The target was a NIPSNAP domain-containing protein with this sequence: MNLTCFIRYQIDPFQREAFQAYAEHWGRIIPRCGGHLLGYFLPHEGSNDIAWGLIGFDGLAAYEAYRARLKADPEGRENFQRAQRGRFILREERSFCEGVPGTLNLQPR

The starting design was a 63-residue minibinder: QDADELEEFLANFDPRKAEYFRAYRRRYPGIVFDFEIFKAFYRRNADKIRSAEDFIDFFAPFP

A model of the two together, with the target as the first chain:
Amino acid sequence: MNLTCFIRYQIDPFQREAFQAYAEHWGRIIPRCGGHLLGYFLPHEGSNDIAWGLIGFDGLAAYEAYRARLKADPEGRENFQRAQRGRFILREERSFCEGVPGTLNLQPR
Amino acid sequence: QDADELEEFLANFDPRKAEYFRAYRRRYPGIVFDFEIFKAFYRRNADKIRSAEDFIDFFAPFP
Repeated sequence: MNLTCFIRYQIDPFQREAFQAYAEHWGRIIPRCGGHLLGYFLPHEGSNDIAWGLIGFDGLAAYEAYRARLKADPEGRENFQRAQRGRFILREERSFCEGVPGTLNLQPR
Repeated sequence: QDADELEEFLANFDPRKAEYFRAYRRRYPGIVFDFEIFKAFYRRNADKIRSAEDFIDFFAPFP
């Protein structure tokens, strides 16, 4: 695993529970589509509206194949549409970072 | 700035392709692009992206 996608979400703080459900759905869907989900993280202290999703991949080709499987997955499509209708994600920013060998202590499911 | 560079990148292939990116930004205004990753994905998949709708669907913000 040499790439990790860091998704920084700015969420509607009045719809925290909707985002949590969104993340729980991805928790089941992402691994079966080939994403090495490290976790979703809700705001706890500090900001009330910043959440994170961290997903590992064995390179960009694996990421492309994973996206195709997500978009074809019926539950994946429904979860995506749920976020579009509910508008609980206000801004979404993603970065791809290289993992430093030997430092990753989270185990993907 | 990165959005301007992405428009120029796409226009080098076909001026209509810059229009696809502008349509995408209107549809998903809250998405921030990584310029180098976007270019890599676009180059690998350009033949599948023949309309603004194709572009919007391909780059839809699934995790």

The site spanned both helices and strands of the target. The binder's C-terminal tail lay among target Trp26, Ile30, Leu70 and Phe80, while the loop carrying binder Gly30 and Val32 paired with the backbone of target Glu92. The binder's third helix rested against target Leu60, Tyr63, Glu64 and Phe96. All structures and effects on binding described here were computed, not measured.

The first round changed binder Ile31 to Val and Phe62 to Tyr, and the modelled interaction became stronger. Val31 still lay against target Glu92. In the tail, Tyr62 preserved the aromatic packing with target Trp26, Leu70, Lys71 and Phe80, though not Arg77, while binder Ile37 lost touch with target Leu60. These contacts did not explain the gain. Both mutations entered the parent sequence, the best design so far, on which each new round was built and against which it was judged.

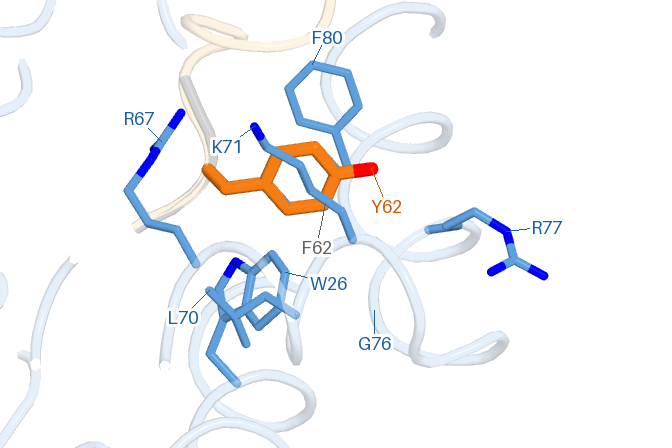
Phe62 (old side chain, gray) to Tyr (new, orange), with target residues in blue, including Trp26, Leu70, Lys71 and Phe80. These views use one predicted model apiece and draw its polar contacts as dashes; the text goes by what most predictions agree on, which may be fewer bonds.

Round two combined Gly30 to Thr with Tyr62 to Asp, giving a design inferior by the score. Thr30 reached target Leu90, and Asp62 formed a salt bridge with target Lys71 but no longer met Trp26. A charge pair may have been poor compensation for a ring in this largely hydrophobic patch. Neither mutation was kept.

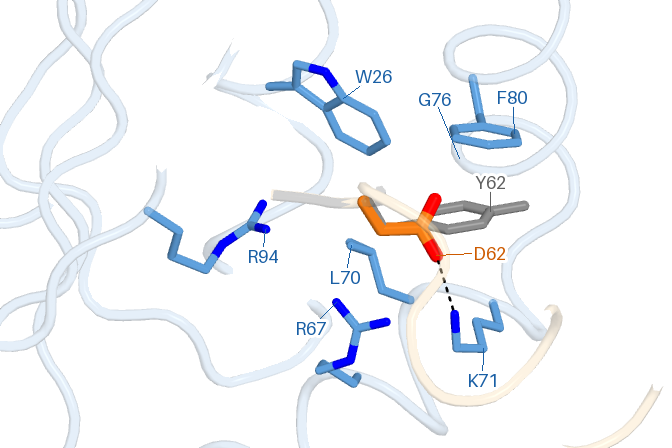
Tyr62 to Asp, among target Trp26, Leu70, Lys71 and Phe80.

With Phe58 to Met and Tyr62 to Thr in round three, the binder was less likely to bind, by the model. Thr62 added a hydrogen bond to target Arg67, but of the ring's packing partners it retained only Phe80. Met58, in the fourth helix, lost a backbone hydrogen bond to target Lys71. Again, a small side chain at position 62 seemed to cover too little surface.

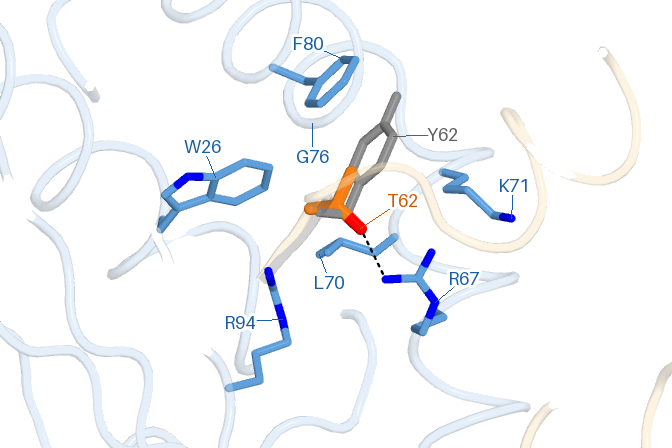
Tyr62 to Thr, with target Trp26, Arg67, Leu70 and Phe80.

Round four introduced Arg27 to Tyr and Phe58 to Glu, which weakened the modelled interaction. In the parent sequence, Arg27 reached from the second helix to hydrogen-bond with target Gln84, whereas tyrosine found no lasting partner. Glu58 gained a salt bridge to target Lys71, apparently too little to offset losing the arginine, the phenylalanine ring or both.

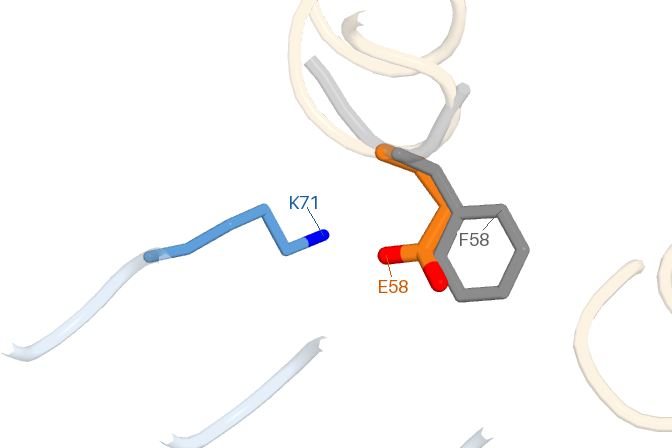
Phe58 to Glu, beside target Lys71.

Arg27 to Asp and Tyr28 to His followed in round five and were inferior by the score. Asp27 only grazed the target. His28 took over hydrogen bonding to target Gln84, but the tyrosine's packing against target Phe80 and Gln84 disappeared, suggesting that a polar link could not replace the larger ring.

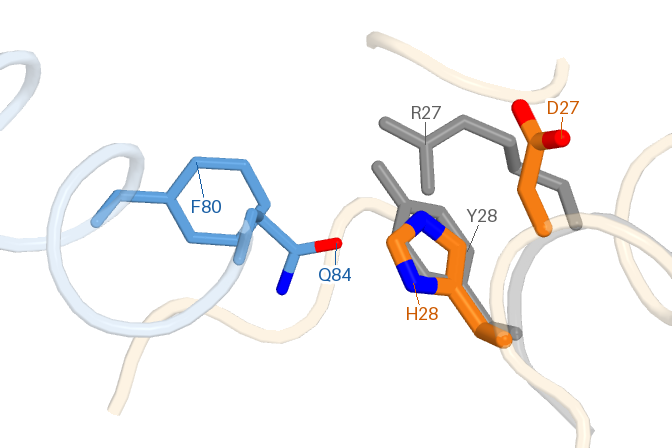
Tyr28 to His and Arg27 to Asp, near target Phe80 and Gln84.

In round six, Asp57 to Val and Pro61 to Met made the design far less likely to bind, by the model. The Asp57 backbone had bonded to target Lys71, and Pro61 had rested on target Phe80. The mutant could not be placed reliably, so its contacts were unknown. Proline restricts the backbone, and its removal may have loosened the tail.

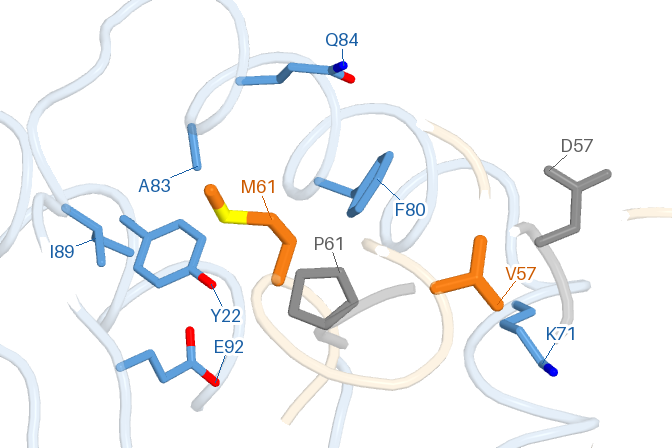
Pro61 to Met and Asp57 to Val, with target Lys71, Phe80, Gln84 and Glu92.

Round seven changed Asp2 to Ser and Phe41 to Met. The result was superior by the score and became the parent sequence. Position 2, in the first helix, had no stable target contact in either form. Met41, in the third, touched target Leu60, Tyr63 and Glu64, as phenylalanine had. Elsewhere, binder Val32 and Asp34 gained backbone pairing with target Arg94, and binder Phe33 settled against that same residue. Flexible methionine may have let the loop sit closer, although the mutations were not tested separately.

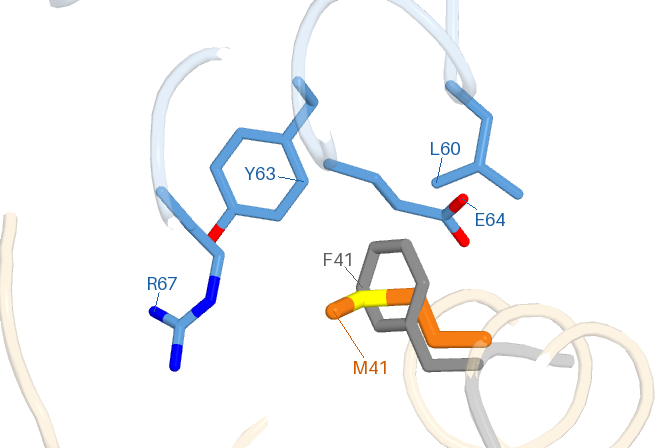
Phe41 to Met, facing target Leu60, Tyr63, Glu64 and Arg67.

After Gly30 to Met and Pro63 to Ile in round eight, the modelled interaction was much weaker. Met30 added nothing to the existing pairing with target Glu92. Ile63 reached further than proline, to target Ile7 and Ile55, but binder Tyr62 lost its packing against target Trp26 and its backbone hydrogen bonds to target Arg67 and Arg94. The terminal residue appeared to gain contacts at its neighbor's expense.

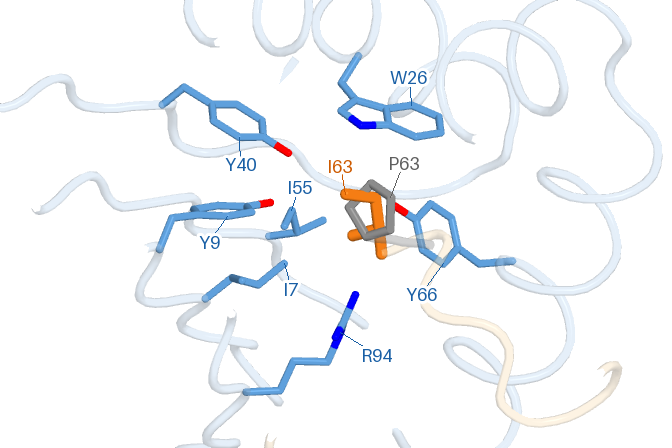
Pro63 to Ile, among target Ile7, Trp26, Ile55 and Tyr66.

Round nine paired Pro61 to Ile with Tyr62 to Glu and was far inferior by the score. No dependable binding geometry emerged. The pair removed both the proline beside target Phe80 and the ring against target Trp26 and Leu70, probably costing the tail its shape as well as its hydrophobic surface.

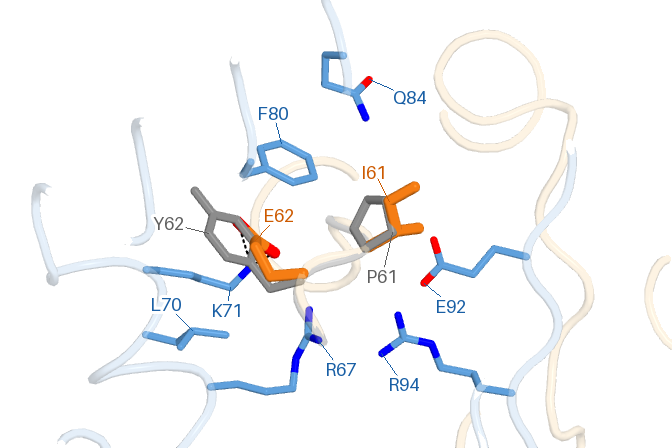
Tyr62 to Glu and Pro61 to Ile, with target Leu70, Lys71, Phe80 and Arg94.

The mutations in round ten, Arg44 to Tyr and Ala60 to Asp, left the design less likely to bind, by the model. From the third helix, Arg44 had lain against target Leu60 and formed a salt bridge with Glu64; uncharged tyrosine merely brushed that glutamate. Asp60 kept the backbone bond to target Arg67 and touched Phe80, an unpromising partner for a carboxylate. Either change could have been responsible.

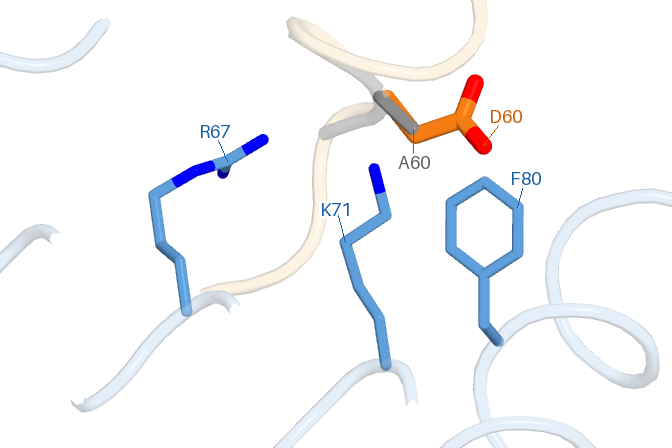
Ala60 to Asp, near target Arg67, Lys71 and Phe80.

Round eleven tested Phe59 to Val with Pro61 to Ile, and the modelled interaction weakened sharply. Phe59 had made only glancing contact with target Arg67 and Lys71, and the mutant's position on the target was too uncertain to interpret. Replacement of Pro61 was the feature shared with rounds six and nine.

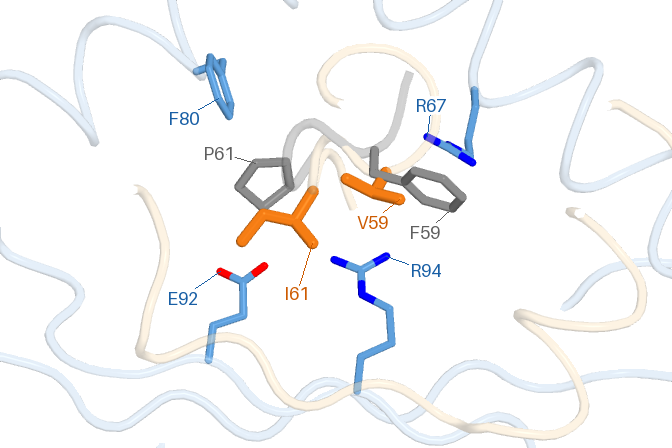
Pro61 to Ile and Phe59 to Val, with target Arg67, Phe80, Glu92 and Arg94.

Asn45 to Arg and Pro63 to Trp, in round twelve, made binding far less likely, by the model. Asn45 had hydrogen-bonded to target Glu64, while Pro63 had nestled against target Trp26, Ile30 and Leu70. Tryptophan may have been too bulky for that space, but no trustworthy complex was obtained to show it.

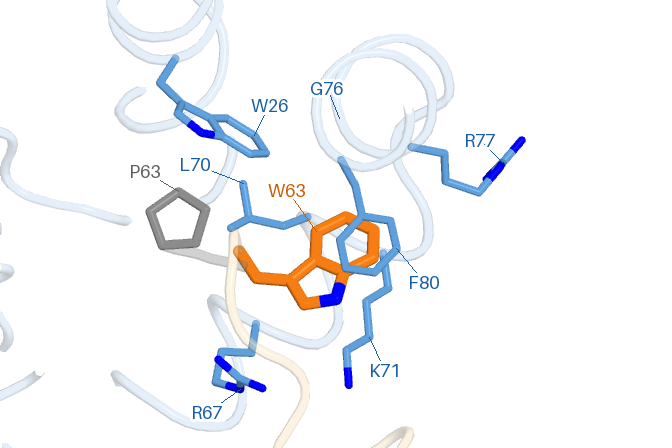
Pro63 to Trp, with target Trp26, Leu70, Arg77 and Phe80.

In round thirteen, Leu6 to Ile and Phe33 to Met strengthened the modelled interaction, and both joined the parent sequence. Position 6, in the first helix, had no persistent target contact before or after. Met33 only skimmed target Arg94, where phenylalanine had packed, and binder Pro61 gained a backbone hydrogen bond to that arginine. Removing the ring may have freed the arginine to engage the tail, though an effect of Ile6 on the fold was also possible.

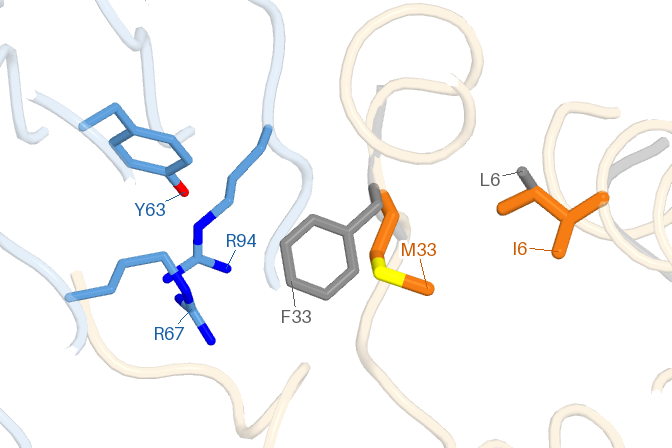
Phe33 to Met and Leu6 to Ile, with target Tyr63, Arg67 and Arg94.

Round fourteen, Pro61 to Asp with Tyr62 to Phe, proved inferior by the score. Phe62 retained all the tyrosine's contacts. Asp61 gave up packing against target Phe80 and formed a salt bridge with target Arg94, but also brought its negative charge close to target Glu92. The aspartate was therefore the likelier cause.

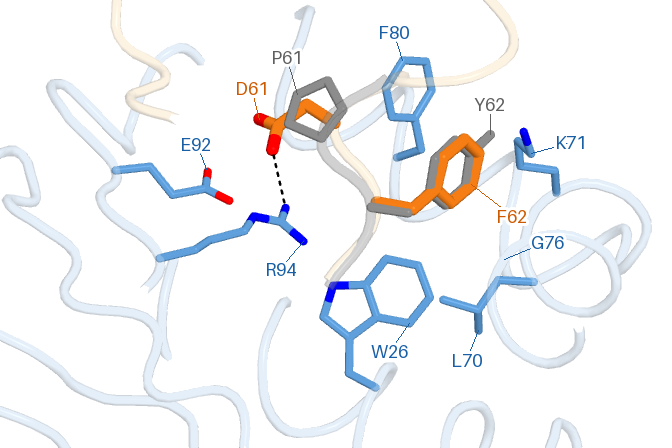
Tyr62 to Phe and Pro61 to Asp, among target Trp26, Phe80, Glu92 and Arg94.

Phe59 to Trp and Ala60 to Leu left the modelled interaction about the same in round fifteen. Trp59, like phenylalanine, scarcely reached target Arg67. Binder Leu60 added packing against target Phe80, but backbone hydrogen bonds to target Lys71 and Arg94 were lost elsewhere. Gains and losses may have cancelled, and the parent sequence stood.

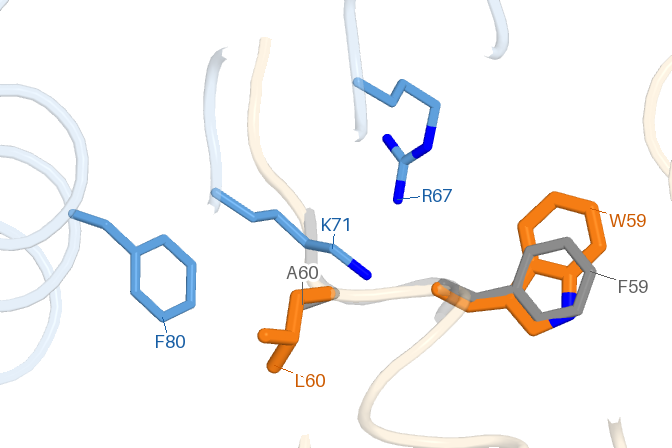
Ala60 to Leu and Phe59 to Trp, beside target Arg67, Lys71 and Phe80.

Round sixteen altered the third helix with Ile37 to Met and Met41 to Ala. By the model, this design was less likely to bind. Met37 still met target Phe96, but Ala41 lost the contacts with target Leu60, Tyr63 and Glu64, presumably because a methyl group could not span the gap. The binder's loop also lost hydrogen bonds to target Arg94 and Phe96.

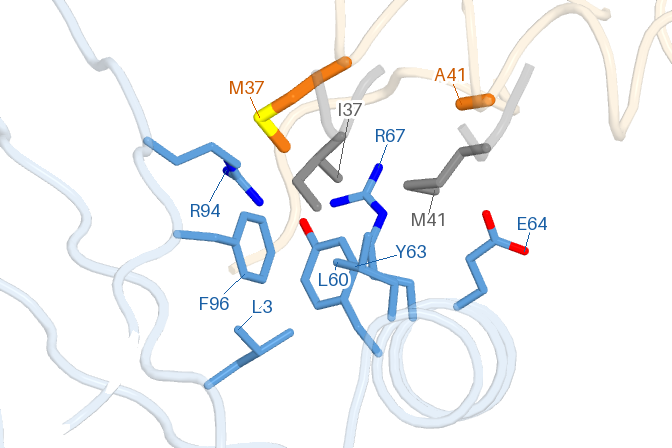
Ile37 to Met and Met41 to Ala, facing target Leu60, Tyr63, Glu64 and Phe96.

Next came Tyr28 to Gln and Gly30 to Leu in round seventeen, a combination far inferior by the score. Like histidine earlier, Gln28 hydrogen-bonded to target Gln84 but abandoned Phe80. Leu30 kept the backbone pairing and touched target Leu90. Lost aromatic packing, a large side chain in place of the loop's glycine, or both may have accounted for the drop.

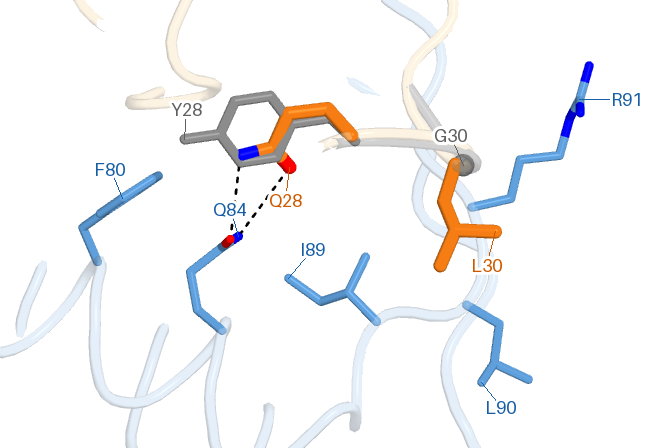
Gly30 to Leu and Tyr28 to Gln, near target Phe80, Gln84 and Leu90.

With Ile37 to Leu and Pro61 to Tyr in round eighteen, the modelled interaction became much weaker. Both positions gained partners: Leu37 reached target Arg94, and Tyr61 added target Glu92 and Gln84 while keeping Phe80. However, binder Val32 lost its backbone pairing with target Arg94, and nearby loop packing diminished. The added contacts may have mattered less than the geometry of the loop and tail.

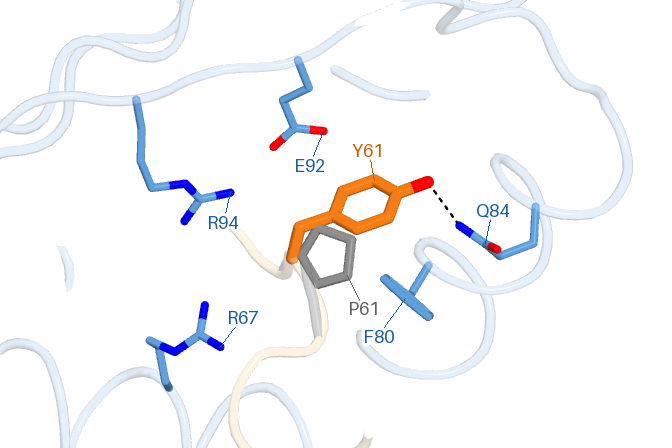
Pro61 to Tyr, with target Phe80, Gln84, Glu92 and Arg94.

Round nineteen changed Gly30 to Ala and Ala40 to Val, and the design was comparable by the score. Ala30 kept the pairing with target Glu92 and reached Leu90, while Val40, like alanine, hardly met target Leu60. Loop hydrogen bonds to target Arg94 and Phe96 were lost, perhaps offsetting the new packing. Neither mutation was retained.

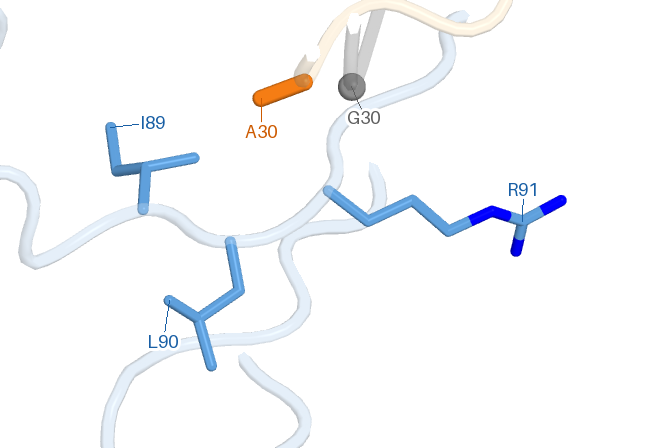
Gly30 to Ala, beside target Ile89, Leu90 and Arg91.

The best design overall was the parent sequence established in round thirteen: QSADEIEEFLANFDPRKAEYFRAYRRRYPGVVMDFEIFKAMYRRNADKIRSAEDFIDFFAPYP

It carried Asp2 to Ser, Leu6 to Ile, Ile31 to Val, Phe33 to Met, Phe41 to Met and Phe62 to Tyr. By the model, it was far more likely to bind than the starting design, and its interface was predicted with confidence.

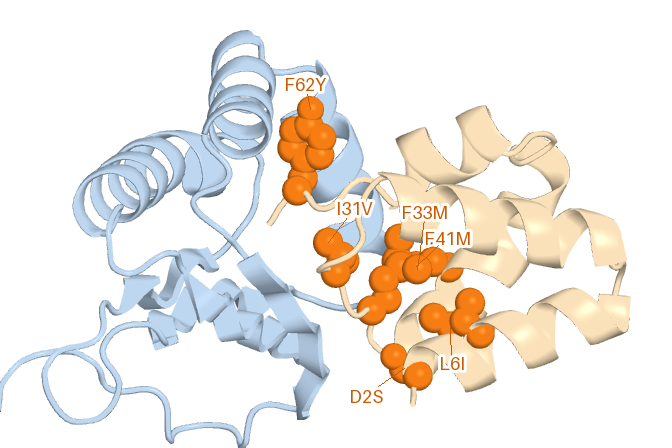
The final complex, with the target pale blue, the binder pale orange and side chains that differ from the start as orange spheres.

Because mutations came in pairs, the preferences at single positions remained inferences. The predictions favored a binder tail with Pro61 against target Phe80, an aromatic residue at 62 across target Trp26, Leu70 and Phe80, and a compact Pro63. They favored a loop whose backbone paired with target Glu92 and Arg94, with tyrosine at binder position 28 and glycine or alanine at 30. In the third helix, they favored a long, flexible hydrophobic side chain at 41 and an arginine at 44 opposite target Glu64. The changes to avoid, by the model, were replacing either tail proline, putting smaller polar residues at 28 or 62, adding bulk at 30, truncating 41, and trading a ring for a salt bridge at 58, 61 or 62.